The binder covers a mostly helical surface of a TetR regulatory protein from Intrasporangiaceae, where hydrophobic side chains lie among several arginines and flanking loops. All structures and outcomes here are computational predictions of the interface, not measurements.

Target: MTRRAPALAPEDRRAALVEVTLPLVLEHGRAVTTAQIAEAAGVAQGTIFRVFATKEELVEEAIDSAFDMDAYIRAVEALQPRRTLDETVTELAQLMIQRFSQVFAVISIAGHKKSPPRQNAEDWVRRISTAHTRLLEPFADELTLPPGEVMRFVRLLAFSGSNPHITEGNLLTAAEISAIVLDGSRRKGP

Starting minibinder (66 residues): SFDLKDFLENDELFFIFEDMKDLVREVKDDDDDNKKNRFRRKIARHYPKFYKELEEIEEEEEEEEE

Predicted starting complex, target first:
């Protein structure tokens, strides 16, 4: 007999529902249903309404979460260097693509009036840049450029390469970004 | 349609956009003998339409600051 996961505290259930709902909003827009959300979350539909007064409240909180820099910063800071330079850069490029694609898509659904305030934005950018540079430090001897500059180019290509308007529909993959950057910055071996 | 003002109102995108403008400035100041500058030029020209838009924005800002 399969059991449901143990009940979560109300705040944890609220966060879990928001986390599950955002991908559904990106796929279905505001037309996502409580049945779809409940199925994805592994809960009964009534469980949603114990935490949110309406589906629209949940959908709006999910949209707002897409602009949450703190969750993204924590995800970047939790990354560990992989075994190789190539794997590490590719994984980080994929995370950047996912972030930028999410932000671009949510802007098209909700507009910019839900963007976070500018307060602490410079700190967030600095923290992300520090985490990115730290991930490449173990591979510095394989590079002809400082790790920070390598990550700058990865970030710029991930930003521009994940926007359908900028690329005119030819989106870049994480593997393509990694190859472009590392082809030009890898030290030729001994 | 694409509107650069949309990026300026999002703090995360704003800082990335400013960094792209810095790259255009670096490429314009480039020395032909530097291999690293050839690589930077290749990156900046990967998106020629967007690269052109960045150059136009930078030129307008330089004129206003004078």
């Amino acid at each position: 007999m399969t059991r449901r996961a143990p009940a979560l505290a109300p705040e944890d259930r609220r966060a879990a529902l928001v986390e599950v709902t955002l991908p559904l909003v990106l796929e279905h827009g505001r037309a996502v249903t409580t049945a779809q959300i409940a199925e994805a979350a592994g809960v009964a539909q009534g469980t949603i309404f114990r935490v949110f007064a309406t589906k629209e409240e949940l959908v709006e909180e999910a949209i707002d979460s897409a602009f949450d820099m703190d969750a993204y910063i924590r995800a970047v800071e939790a990354l560990q260097p992989r075994r190789t330079l190539d794997e590490t850069v590719t994984e980080l490029a994929q995370l950047m693509i996912q972030r930028f694609s999410q932000v671009f898509a949510v802007i098209s659904i909700a507009g910019h009036k839900k963007s976070p305030p500018r307060q602490n934005a410079e700190d967030w950018v600095r923290r992300i840049s520090t985490a990115h540079t730290r991930l490449l430090e173990p591979f510095a001897d394989e590079l002809t450029l400082p790790p920070g500059e390598v990550m700058r180019f990865v970030r710029l290509l991930a930003f521009s390469g994940s926007n359908p308007h900028i690329t005119e529909g030819n989106l870049l993959t994480a593997a393509e970004i990694s190859a472009i950057v590392l082809d030009g910055s890898r030290r030729k071996g001994p | 349609s694409f509107d650069l003002k949309d990026f300026l109102e999002n703090d995360e995108l704003f800082f990335i956009f400013e960094d792209m403008k810095d790259l255009v400035r670096e490429v314009k100041d480039d020395d032909d003998d530097n291999k690293k500058n050839r690589f930077r030029r290749k990156i900046a020209r990967h998106y020629p339409k967007f690269y052109k838009e960045l150059e136009e924005i930078e030129e307008e800002e330089e004129e206003e600051e004078e």

Each trial edits the reference, meaning the best design so far.

## Trial 1: position 11

The edit is D to W at position 11. The binder's D11 touches the target's A121 and holds R118 through a salt bridge and a backbone hydrogen bond. Grafting this edit onto the reference loosens its predicted grip. No reliable pose emerges, perhaps because tryptophan is bulky and cannot pair with arginine's charge.

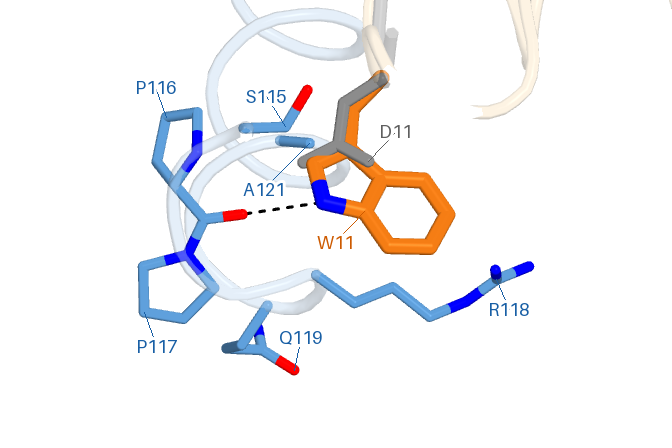
D to W at position 11 near the target's R118 and A121, with the old side chain gray, the new one orange and target residues blue. The close-ups each come from a single predicted structure, whose polar contacts are dashed; the description keeps to bonds found in a majority of the models.

## Trial 2: position 9

Next is E to V at position 9, where glutamate only grazes the target's H112 and S115. The variant behaves as a weaker binder in the prediction. Its placement is uncertain, which such light contacts don't explain, though valine generally suits helices less well.

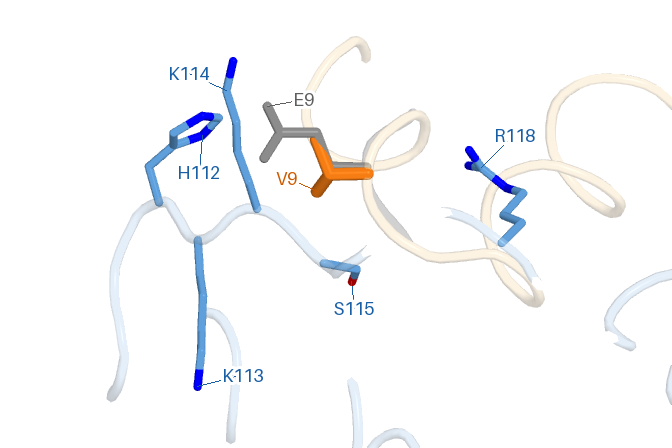
E to V at position 9, near the target's H112 and S115.

## Trial 3: positions 6, 19, 42 and 50

This trial combines D to G at position 6, D to I at 19, K to I at 42 and F to N at 50. On the target, D6 hydrogen-bonds to H112 through backbone, D19 touches L156 and salt-bridges R152 and R155, K42 brushes D183, and F50 rests on I166.

Together they are predicted to make the binder far less potent. It has no dependable pose. Losing the salt bridges is a plausible cause, but no edit is isolated.

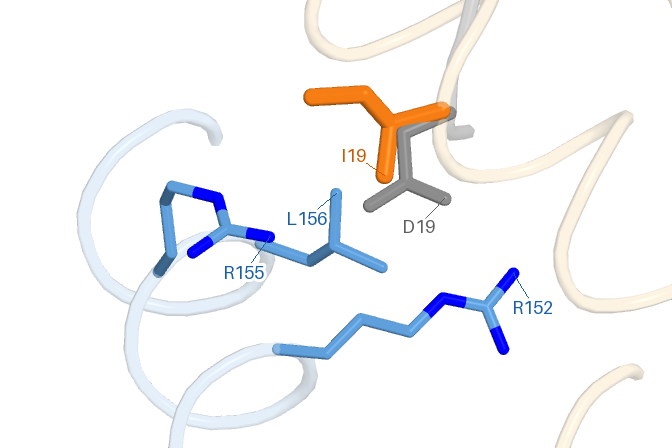
D to I at position 19, overlaid on the reference's pose, with the target's R152, R155 and L156.

## Trial 4: positions 1, 34, 35 and 39

The edits are S to G at position 1, N to S at 34, K to E at 35 and F to L at 39. Only F39 has steady contacts, with the target's L145, F153, V181 and G184. Predicted binding strength is higher, so this variant becomes the reference.

L39 now sits against the target's F153, I180 and G184, E35 grazes G184 and K188, and the unedited L23 reaches L156. Leucine may fit this hydrophobic patch more easily, and glutamate may suit the nearby lysine, but the credit belongs to the set.

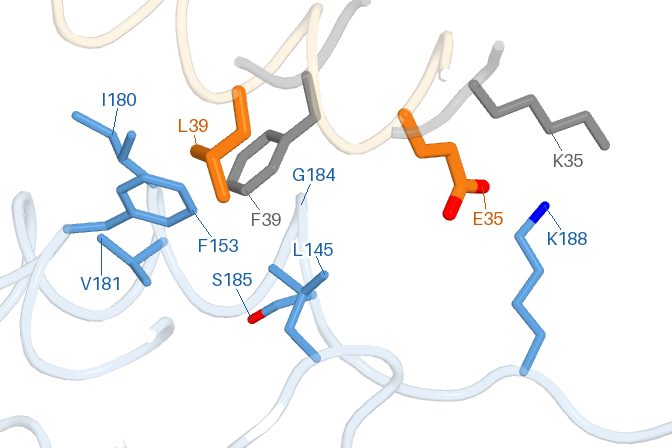
F to L at position 39 and K to E at 35, near the target's F153, I180, G184 and K188.

## Trial 5: position 8

Here the edit is L to F at position 8, whose backbone hydrogen-bonds to the target's R118. The prediction is that it makes the design bind worse. That bond survives and D11 gains one to R118's backbone, while L39 loses the target's I180. The ring finds no packing of its own, but the contacts don't clearly explain the decline.

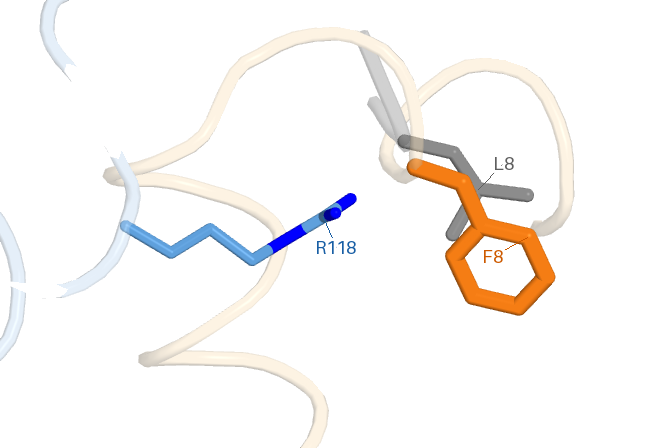
L to F at position 8, beside the target's R118.

## Trial 6: position 10

The edit is N to T at position 10, a loop residue lightly touching the target's F67, V103 and S115. It would seem to leave predicted affinity lower. T10 skims the target's F67, I107, H112, K113 and S115. Elsewhere, M20 gains F159 and E35 hydrogen-bonds to T144, while L39 loses I180 and H46 loses L172. These mixed shifts give no clear cause.

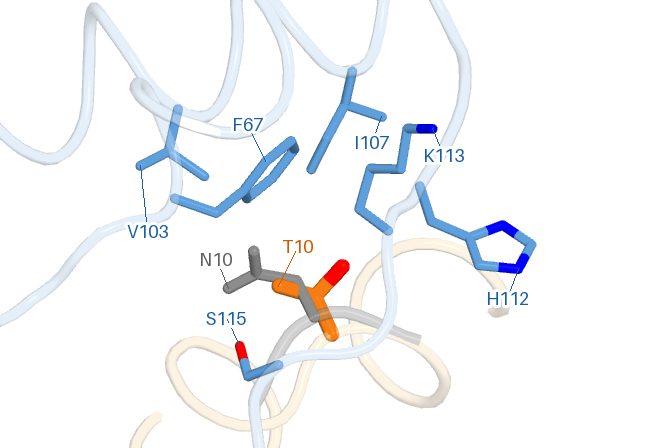
N to T at position 10, near the target's F67, V103, I107 and S115.

## Trial 7: positions 11, 14, 19 and 35

This set is D to P at position 11, F to L at 14, D to V at 19 and E to Y at 35. D11 and F14 both touch the target's R118, with D11 salt-bridging it and also contacting S115. D19 pairs with R152 and R155, and E35 grazes G184 and K188.

Adding these greatly loosens the modelled grip. The binder can't be placed reliably. Removing three acids near basic target residues may contribute, as may putting proline in a helix.

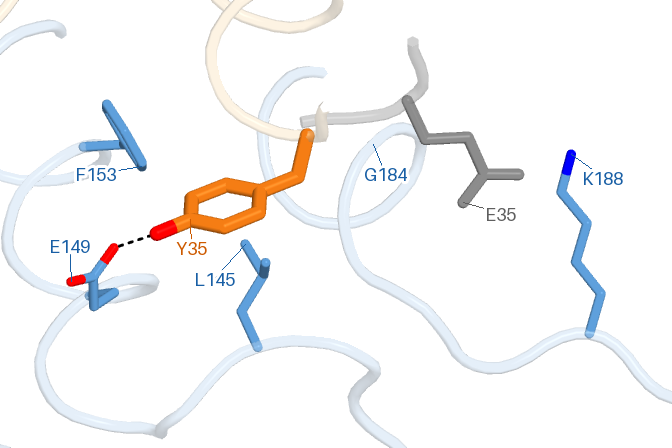
E to Y at position 35, near the target's G184 and K188.

## Trial 8: positions 8, 15, 19 and 42

The edits are L to R at position 8, F to Y at 15, D to L at 19 and K to R at 42. On the target, L8's backbone bonds to R118, F15 touches V125, D19 pairs with R152 and R155, and K42 lies against I180.

The variant is computed to be a much poorer binder. No trustworthy pose results. Leucine cannot replace D19's salt bridges, though the other edits could also matter.

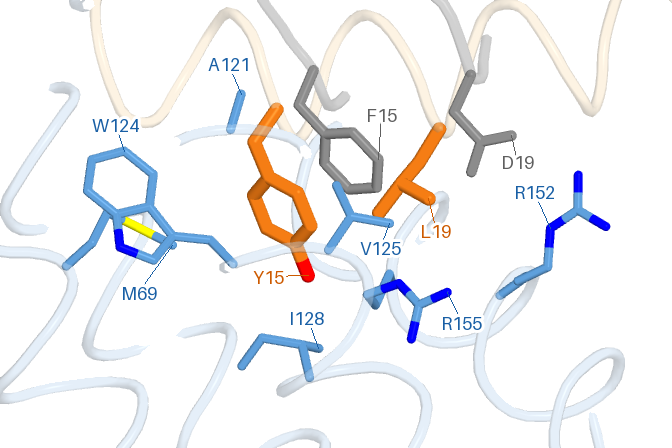
F to Y at position 15 and D to L at 19, with the target's V125, R152 and R155.

## Trial 9: position 26

The edit is E to T at position 26, where glutamate salt-bridges the target's R152. It is expected to render the binder far less potent. The pose becomes uncertain. Threonine is short and neutral, so the result suggests this charge pair helps anchor the second helix.

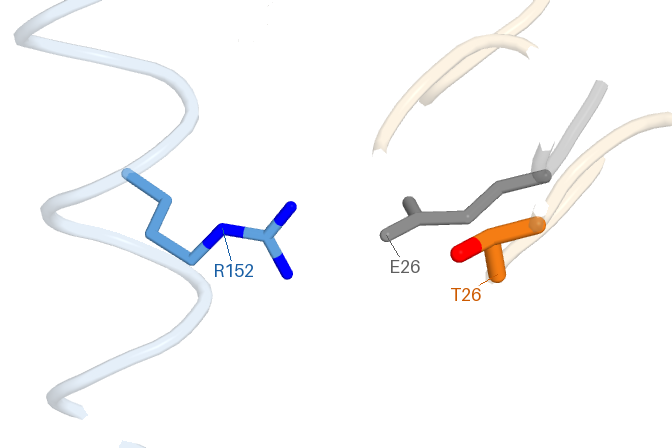
E to T at position 26, beside the target's R152.

## Trial 10: position 19

Now comes D to E at position 19 alone. Aspartate touches the target's L156 and pairs with R152 and R155. Computed binding strength is far lower than the reference's. There is no convincing pose despite the retained charge, so the extra methylene probably misplaces the carboxylate relative to the arginines.

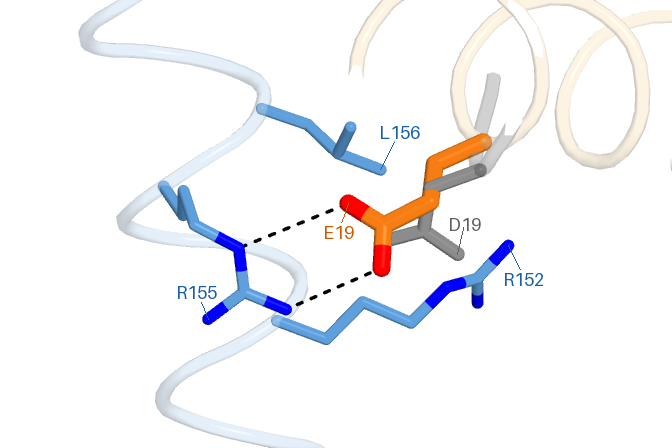
D to E at position 19, with the target's R152, R155 and L156.

## Trial 11: positions 7, 10, 15 and 39

This trial makes F to Y at position 7, N to M at 10, F to Q at 15 and L to W at 39. On the target, F7 touches F104, N10 grazes F67, V103 and S115, F15 meets V125, and L39 contacts F153, I180 and G184.

The set makes predicted binding much worse. No pose is dependable. Added polarity at 7 and 15, or bulk at 39, could each disturb hydrophobic packing.

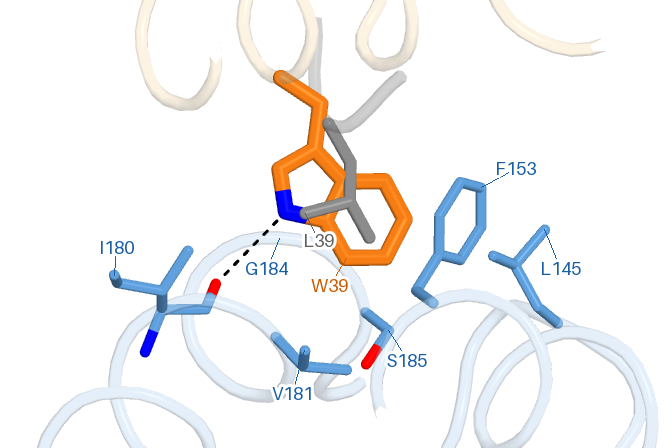
L to W at position 39, near the target's F153, I180 and G184.

## Trial 12: positions 14, 16, 19 and 49

The edits are F to V at position 14, I to V at 16, D to T at 19 and K to Q at 49. F14 leans on the target's R118 and I16 on F100 and F159, while D19 salt-bridges R152 and R155, and K49 pairs with E168.

Modelled affinity appears to end up far lower. The placement is unreliable, plausibly because two hydrophobic side chains shrink while two charges vanish.

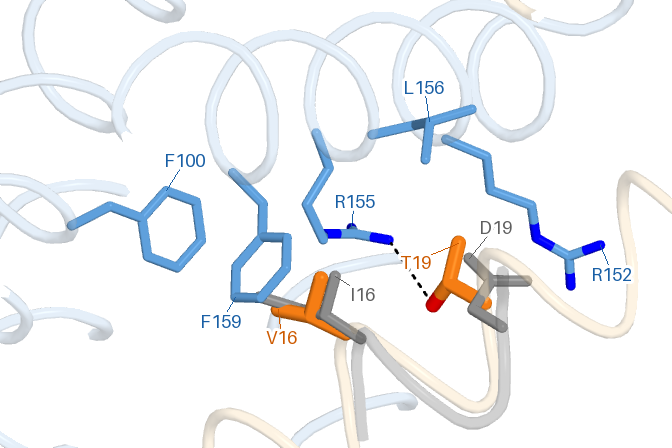
I to V at position 16 and D to T at 19, with the target's F100, F159, R152 and R155.

## Trial 13: position 13

The edit is L to Y at position 13, which nestles among the target's F100, V103, F104 and F159. Grafting it in sharply weakens the predicted grip. No credible pose remains. Tyrosine likely crowds this pocket or buries its hydroxyl without a partner.

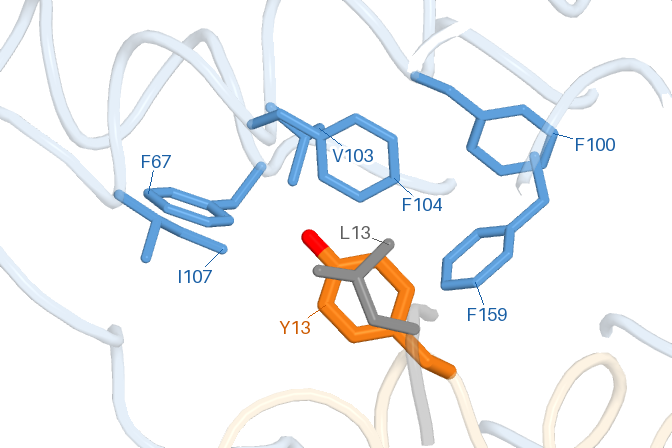
L to Y at position 13, among the target's F100, V103, F104 and F159.

## Trial 14: position 42

Here it is K to R at position 42, where lysine rests on the target's I180. The variant behaves as a much stronger binder in the prediction and becomes the reference.

R42 keeps I180, while L39 lets go of it. M20 gains the target's F159, F50 gains S160, and Y47 hydrogen-bonds to N170's backbone. Arginine forms no new salt bridge, so its broader head group may help by settling the surrounding helices. The same edit appears in trial 8, where its companions presumably outweigh it.

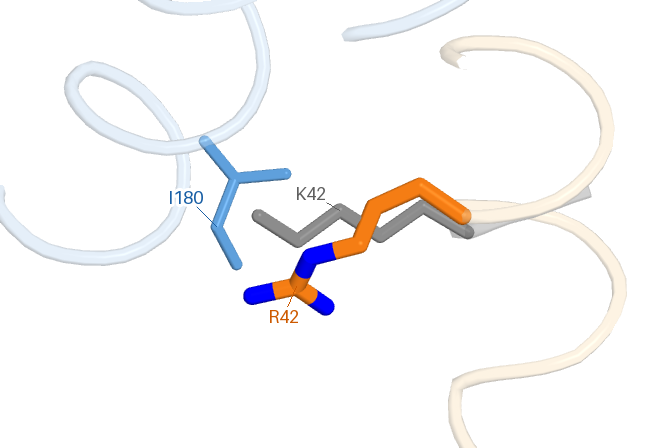
K to R at position 42, beside the target's I180.

## Trial 15: positions 1, 6, 7 and 35

The edits are G to A at position 1, D to M at 6, F to G at 7 and E to M at 35. On the target, G1 brushes H165, D6 touches I107, F7 contacts F104 and F159, and E35 touches G184 and salt-bridges K188.

These are predicted to leave the binder far less potent. A1 still brushes H165 and M35 keeps G184, but the salt bridge disappears and positions 6 and 7 lose steady contact. L39, H46 and Y47 also lose the target's G184, L157 and G161, respectively. The missing ring and charge pair are likely contributors.

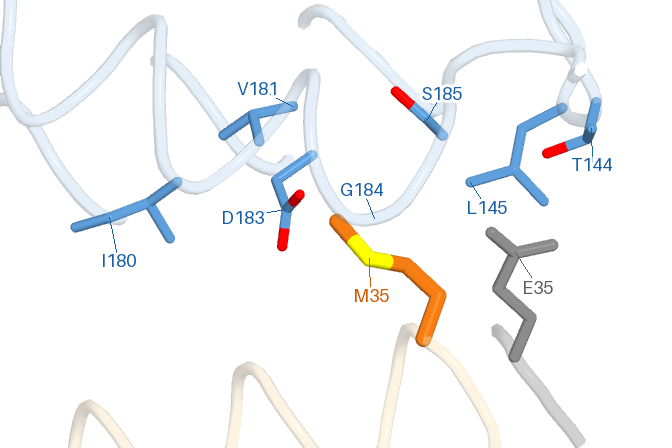
E to M at position 35, near the target's D183 and G184.

## What this target wants

The best design is trial 14's, which also carries the four edits from trial 4. It is predicted to bind far better than the start, with a confidently modelled interface.

Final sequence: GFDLKDFLENDELFFIFEDMKDLVREVKDDDDDSEKNRLRRRIARHYPKFYKELEEIEEEEEEEEE

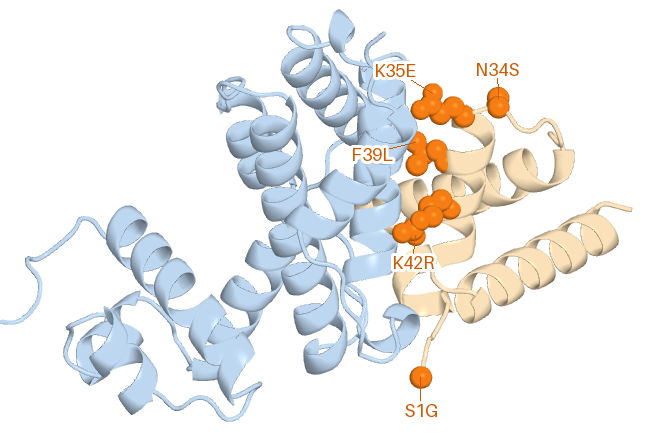
The final complex, with the target pale blue, the binder pale orange and side chains that differ from the start as orange spheres.

The predictions favor hydrophobic side chains at binder positions 7, 13, 16 and 20 against the target's F100, V103, F104 and F159, with leucine preferred over tyrosine at 13. They also favor acids facing the target's R152, specifically aspartate at 19 and glutamate at 26.

Along the third helix, arginine at 42 against the target's I180 is the only isolated gain. L39 on the target's F153 and E35 near K188 are supported only as part of a set. I43 and H46 cover the target's L157, and Y47 and F50 cover S160 and I166, though none is tested alone.

The predictions argue against lengthening D19, removing the acids that face arginines, or putting large aromatics at 8, 11 or 13. Even the lightly touching E9 and N10 fare better than the replacements tried.